Engineer: The target is a DUF3223 domain-containing protein from Pseudomonadota: MAKKVTVKSGTVYTTLGAAQAYFDALREGTAIEGKLSDPDRSDVLDIYHRYCQLDSWAGEVKDTVDVVAVWDNRQRGRGQYAQTKTFAVVSESGERSIFSIGKALAKIAV
The starting nanobody, numbered sequentially along its chain, is: DVQLQESGGGLVQAGGSLRLSCAASGSLSGADQVGWWRQAPGKEREFVARINSSGKTFLADSVKGRFTISIDSAENTLALQMNRLKPEDTAVYYCFAVSPAIYWGQGTQVTVSS

Backbone model:
């Protein structure tokens, strides 16, 4: 059976692919340093925290209040670089943590 | 694949109303999510309104109290009733559906004159 993704706003994506398609479109449609608004902000913050709990991240940023789109310029191996747009959660203090929305969705799908 | 076709756009004076319609080739009430986004010239695409799989509706703060979203299951159309229109509502309006991929209409222009 296909795994589903349920988000905080109550939307049920009947497949992982449907959820990934929506949040990929959301990410690509958000300008660099642009902030998400609700209900998408609340959904993405919830996805991040659920992902961190399931993956047992020691570095989970708590007290998150915003989601922004940023460039991820990390090296991909063999001297290759990929500039990709990604989401970052932002805490009340301004601390940021980038994460893969695609990986997060895959982890929380049931 | 779902095909989506918007209609109902046009030119309207501030304070006026328009009703946008989106005809779909696949079931809208069976979709995971359906709704409207808009994009004004030189601006990012902006969420306007949507209906999720449980029938719950969401509206952007900028349009709450003025816009209403609905599905006509018999006609399989998605509607956006826009009242008390303002110049800042000027944009191309796109309907979308998630079922199971994301599908977009071609857009319909709404222009609100002062």
């Amino acid at each position: 059976m296909a795994k589903k993704v349920t988000v905080k706003s109550g939307t049920v994506y009947t497949t992982l692919g449907a959820a990934q398609a929506y949040f990929d479109a959301l990410r690509e449609g958000t300008a660099i340093e642009g902030k998400l608004s609700d209900p998408d902000r609340s959904d993405v913050l919830d996805i991040y925290h659920r992902y961190c709990q399931l993956d047992s991240w020691a570095g989970e940023v708590k007290d998150t209040v915003d989601v922004v789109a940023v460039w991820d310029n990390r090296q991909r191996g063999r001297g290759q670089y990929a500039q990709t747009k990604t989401f970052a959660v932002v805490s009340e203090s301004g601390e940021r943590s980038i994460f893969s929305i695609g990986k997060a969705l895959a982890k929380i799908a049931v | 694949d779902v095909q989506l076709q918007e209609s109902g756009g046009g030119l309207v004076q501030a304070g006026g109303s328009l009703r946008l319609s989106c005809a779909a080739s696949g079931s809208l009430s069976g979709a995971d999510q359906v709704g409207w986004w808009r994009q004004a010239p030189g601006k990012e695409r902006e969420f306007v309104a949507r209906i999720n799989s449980s029938g719950k509706t969401f509206l952007a703060d900028s349009v709450k109290g003025r816009f209403t979203i609905s599905i006509d299951s018999a006609e399989n159309t998605l509607a956006l009733q826009m009242n008390r229109l303002k110049p800042e509502d000027t944009a191309v309006y796109y309907c979308f559906a998630v079922s199971p991929a994301i599908y977009w209409g071609q857009g319909t222009q709404v222009t609100v004159s002062s």

Analyst: All structures and changes in binding here come from computer predictions, with nothing measured at the bench.

Engineer: The first step is V98→Y, in the binder's CDR3. How does it fare?

Analyst: It ranks far worse than the starting design. Valine nestles among target Y13, on a strand, and A18 and Y22, on a helix. With tyrosine there is no dependable model of the complex, which suggests the space is too tight for a ring.

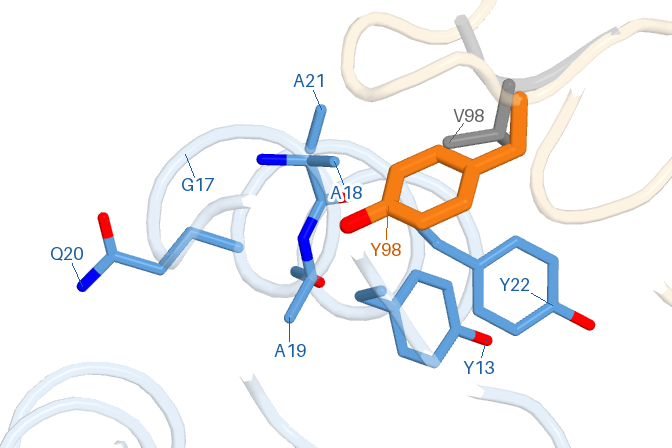
V98→Y overlaid on the earlier pose near target Y13, A18 and Y22, with the old side chain gray, the new one orange and target residues blue. In every panel, a dashed line is a polar contact in that particular model; only those that persist from model to model count as bonds in the text.

Engineer: What about D32→E, in CDR1?

Analyst: That also ranks far lower. Aspartate lies against target Y13 and T14, hydrogen bonding to the side chain and backbone of T14. Glutamate keeps the charge but carries it one carbon farther out, and its placement on the target becomes uncertain. Reach may matter here.

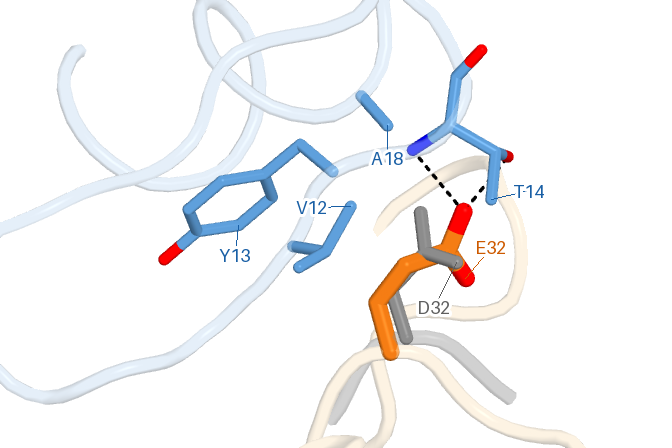
D32→E beside target V12, Y13, T14 and A18.

Engineer: And the neutral amide, D32→Q?

Analyst: It is predicted to be severely damaging. Glutamine reproduces aspartate's contacts with target Y13 and T14, but binder V98 loses touch with target A18. The longer side chain may disturb the neighboring fit, though the contacts hardly explain so large a drop.

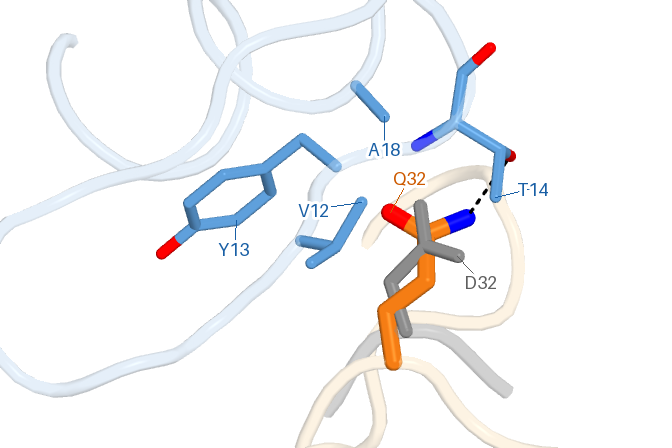
D32→Q with target V12, Y13, T14 and A18.

Engineer: What does N52→Q do in CDR2?

Analyst: It ranks worse. Asparagine simply rests on target T11, whereas glutamine touches and hydrogen bonds to both S9 and T11. Binder Q33 and R50 also gain hydrogen bonds, to target T11 and S9 respectively. These gains leave the decline unexplained, and show that extra hydrogen bonds need not improve a design.

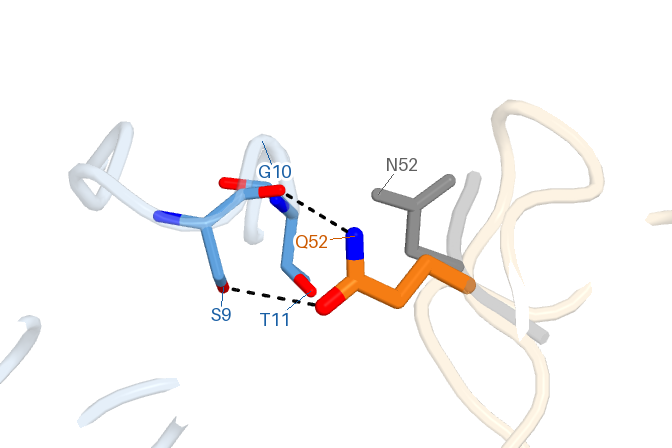
N52→Q next to target S9, G10 and T11.

Engineer: Back in CDR1, how does D32→S compare?

Analyst: It ranks lower than the running best, still the starting design. Serine stays against target Y13 but gives up T14, hydrogen bonding to the V12 backbone instead. Elsewhere, binder W37 comes away from target Y22, and binder R50 loses its salt bridge to target D43. Serine is probably too short to stand in for aspartate.

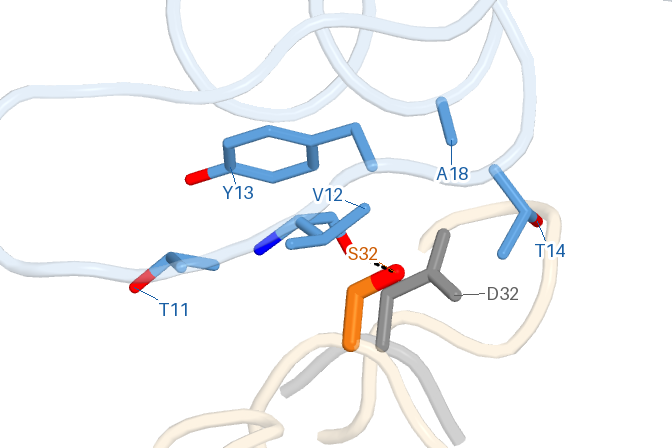
D32→S near target T11, V12, Y13 and T14.

Engineer: What happens with F58→I, in CDR2?

Analyst: The edit is predicted to be damaging. Phenylalanine spans target S9 and P39, while isoleucine reaches only P39. New hydrogen bonds from binder Q33 to target T11 and binder R50 to target S9 do not compensate. A flat ring likely covers this patch better than a branched chain.

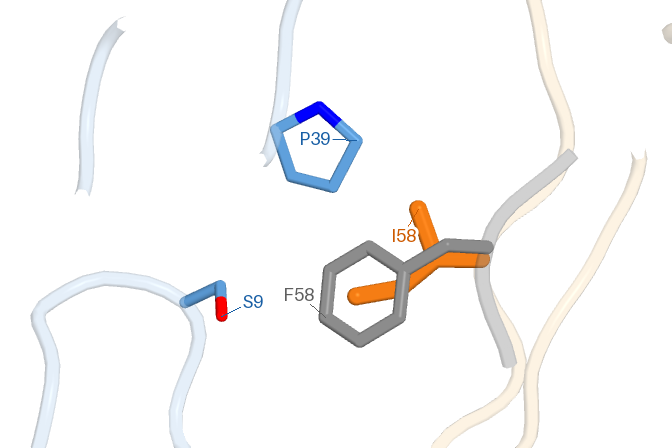
F58→I with target S9 and P39.

Engineer: How about N52→T?

Analyst: Threonine ranks worse. It still leans on target T11, but its neighbor, binder S53, loses a hydrogen bond to the backbone of target V12. With the longer glutamine and the branched threonine both behind, asparagine's shape may suit this turn of the loop best.

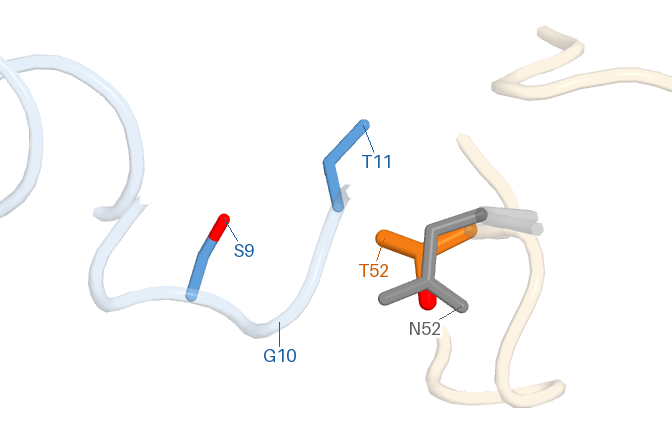
N52→T beside target S9, G10 and T11.

Engineer: Where does R50→S, also in CDR2, land?

Analyst: Far lower than the running best. Arginine hydrogen bonds to target Y22 and forms salt bridges with D40 and D43, acidic residues on a helix. Serine has neither the reach nor the charge for that, and the prediction no longer settles on a binding arrangement.

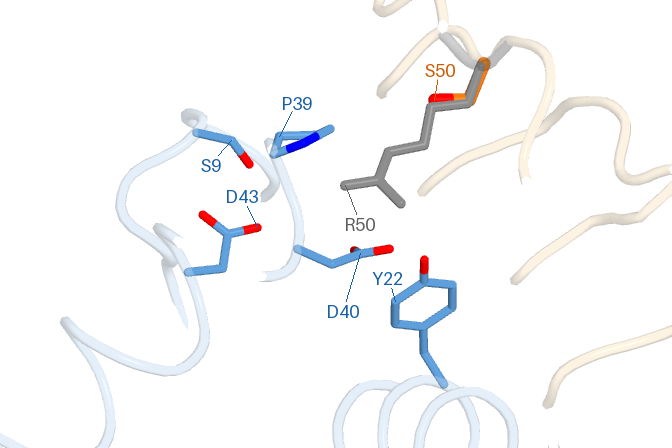
R50→S superimposed on the earlier pose, with target Y22, P39, D40 and D43.

Engineer: What if a positive charge goes in through F58→K?

Analyst: That ranks much worse. Lysine keeps contact with target P39 but lets go of S9, as isoleucine does. In addition, binder R50 loses its links to target Y22, D40 and D43. A second positive charge nearby may unsettle the arginine, which would account for a steeper fall than with isoleucine.

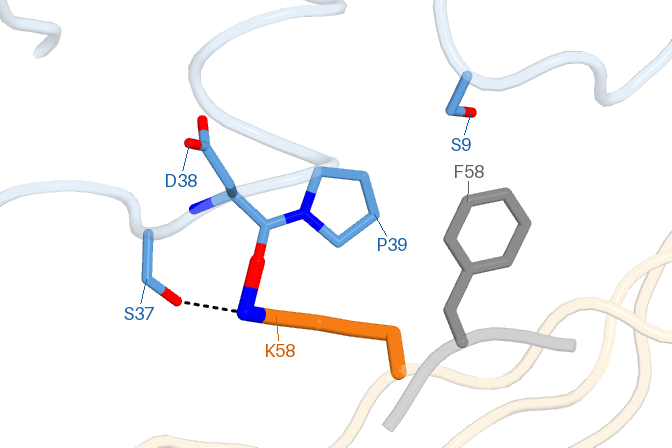
F58→K near target S9, S37, D38 and P39.

Engineer: What comes of S53→W, in CDR2?

Analyst: It is predicted to be highly damaging. Serine hydrogen bonds to the backbone of target V12, close against the strand. The tryptophan variant yields no trustworthy complex, perhaps because its bulk prevents such a close approach.

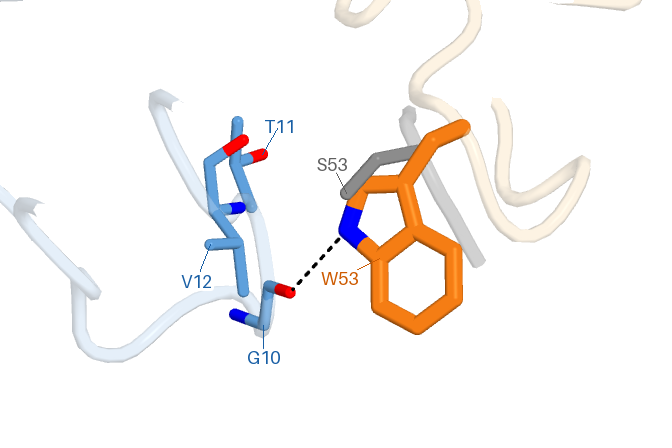
S53→W alongside target G10, T11 and V12.

Engineer: And tryptophan in CDR1, with Q33→W?

Analyst: The design ranks far lower. Glutamine fits between target T11 and Y22, where strand and helix face the binder together. No clear docking emerges with tryptophan, so I infer that its double ring overfills the gap.

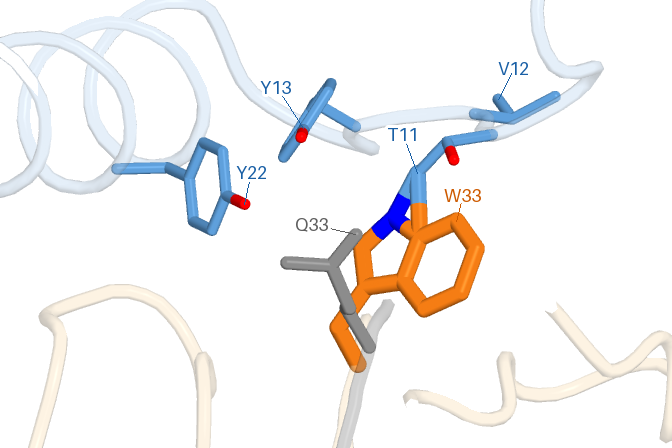
Q33→W among target T11, V12, Y13 and Y22.

Engineer: How does P100→R, in CDR3, turn out?

Analyst: It ranks better and becomes the running best. Proline only grazes target T15, G17 and A18, and arginine just brushes G17 and A18, while binder I102 loses contact with target Y22. The contacts do not explain the gain. Removing proline's rigid ring might let the loop relax, but that is conjecture.

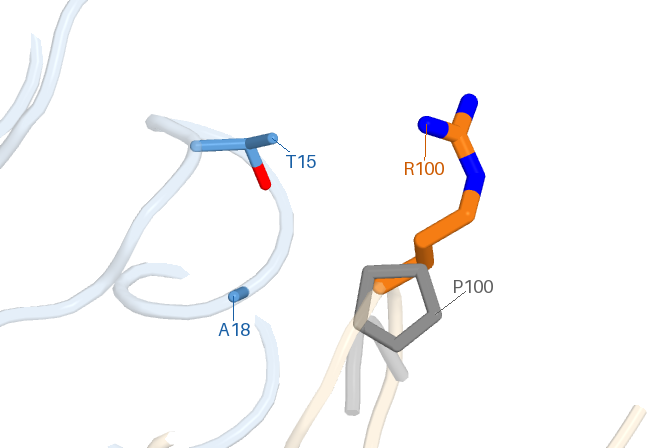
P100→R near target T15 and A18.

Engineer: With R100 carried forward, what does R50→V do?

Analyst: It ranks far worse than the new running best. Valine cannot replace arginine's hydrogen bond to target Y22 or its salt bridges to D40 and D43, and the modelled complex is unreliable. Small polar and small hydrophobic replacements fare alike, pointing to a need for length and positive charge.

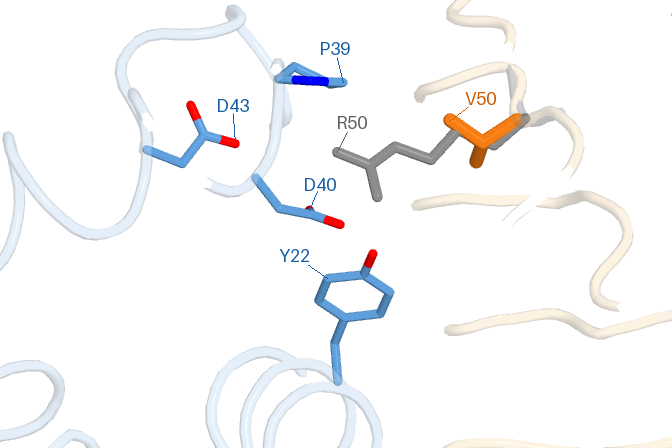
R50→V placed on the earlier pose, with target Y22, P39, D40 and D43.

Engineer: What is the prediction for D32→H?

Analyst: Histidine ranks lower. It still lies against target Y13 and T14, but trades the hydrogen bonds with T14 for bonding to the V12 backbone, much as serine does. Taken together, the replacements suggest that this site favors aspartate's combination of short reach and a carboxylate.

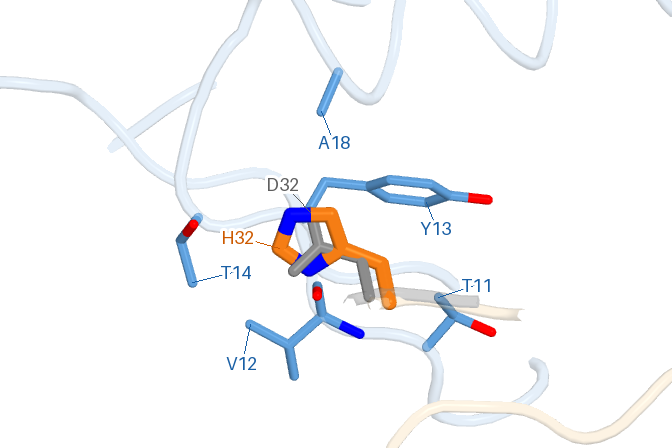
D32→H beside target V12, Y13, T14 and A18.

Engineer: How does S99→D fare in CDR3?

Analyst: It is predicted to be tolerated, ranking about level, and the running best keeps serine. That serine only skims target T14, T15 and A18, and aspartate makes no lasting contact. There appears to be little to lose or gain at this edge.

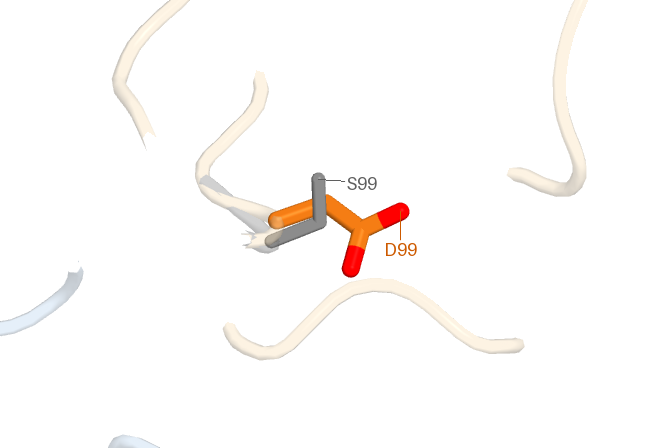
S99→D, with no target residue close enough to be drawn.

Engineer: What about Q33→L, in CDR1?

Analyst: This one is predicted to be advantageous, and it joins R100 in the running best. Going into this step, glutamine hydrogen bonds to target Y13 and rests on Y22. Leucine drops that bond but stays on Y22, while binder I102 regains contact with Y22 and binder R50 gains a hydrogen bond to target S9. A medium hydrophobic side chain plausibly suits the aromatic surface without the crowding suspected for tryptophan.

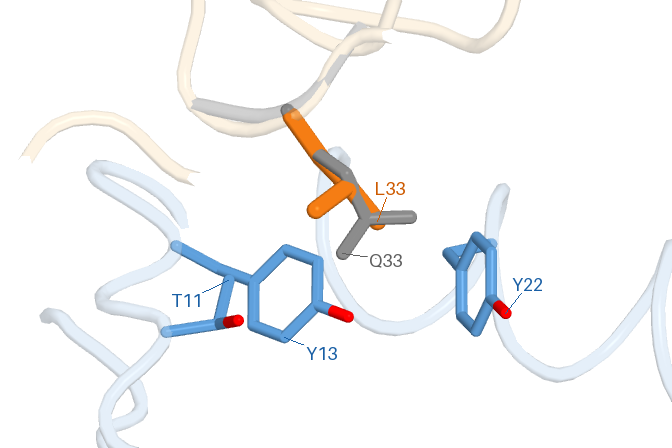
Q33→L with target T11, Y13 and Y22.

Engineer: And V98→M on that background?

Analyst: It ranks much lower. Valine's snug seat among target Y13, A18 and Y22 gives way to a complex that cannot be placed with confidence. Methionine is flexible and hydrophobic, yet fares like tyrosine, so limited room is the likeliest reason.

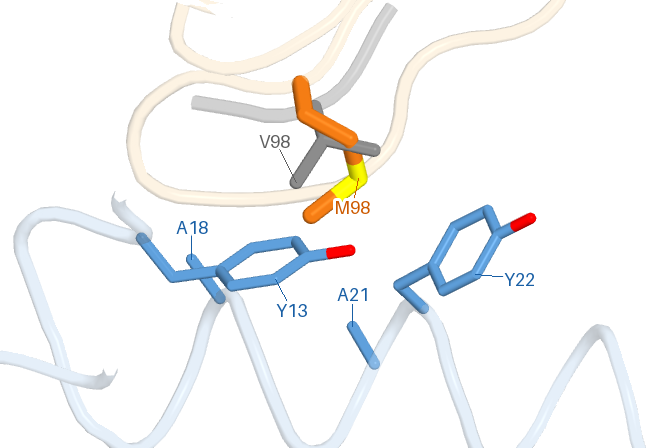
V98→M among target Y13, A18, A21 and Y22.

Engineer: Which design is best overall?

Analyst: The one carrying Q33→L + P100→R. It ranks far higher than the start, and its interface is predicted with confidence. Its sequence is: DVQLQESGGGLVQAGGSLRLSCAASGSLSGADLVGWWRQAPGKEREFVARINSSGKTFLADSVKGRFTISIDSAENTLALQMNRLKPEDTAVYYCFAVSRAIYWGQGTQVTVSS

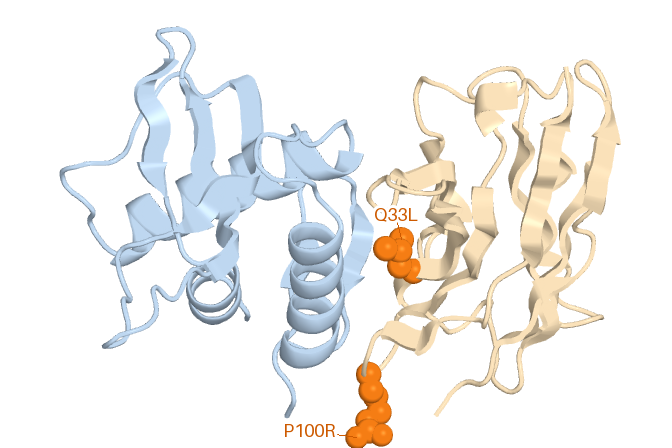
The whole final complex, with the target pale blue, the binder pale orange and the side chains that differ from the start as orange spheres.

Engineer: What does this target want from a binder?

Analyst: The predictions favor a close hydrophobic fit around target Y22, with specific polar partners on either side. Binder L33, F96, V98 and I102 gather on that tyrosine, with a medium aliphatic side chain preferred at 33 and compact valine at 98. On one side, binder D32 hydrogen bonds to target T14. On the other, binder R50 supplies a long, positive side chain for target D40 and D43, and the ring of binder F58 covers target S9 and P39.

Asparagine at binder position 52 and serine at 53 outrank their tested replacements. Framework residues W37, E44 and F47 touch target L26, A31 and P39 respectively, though no edit tests them. At the rim, binder position 99 tolerates aspartate, and 100 favors arginine over proline for unclear reasons.

The predictions argue against tryptophan at binder positions 33 and 53, larger side chains at 98, lysine at 58, and replacing D32 or R50. Even an edit that preserves charge or adds hydrogen bonds can rank lower here.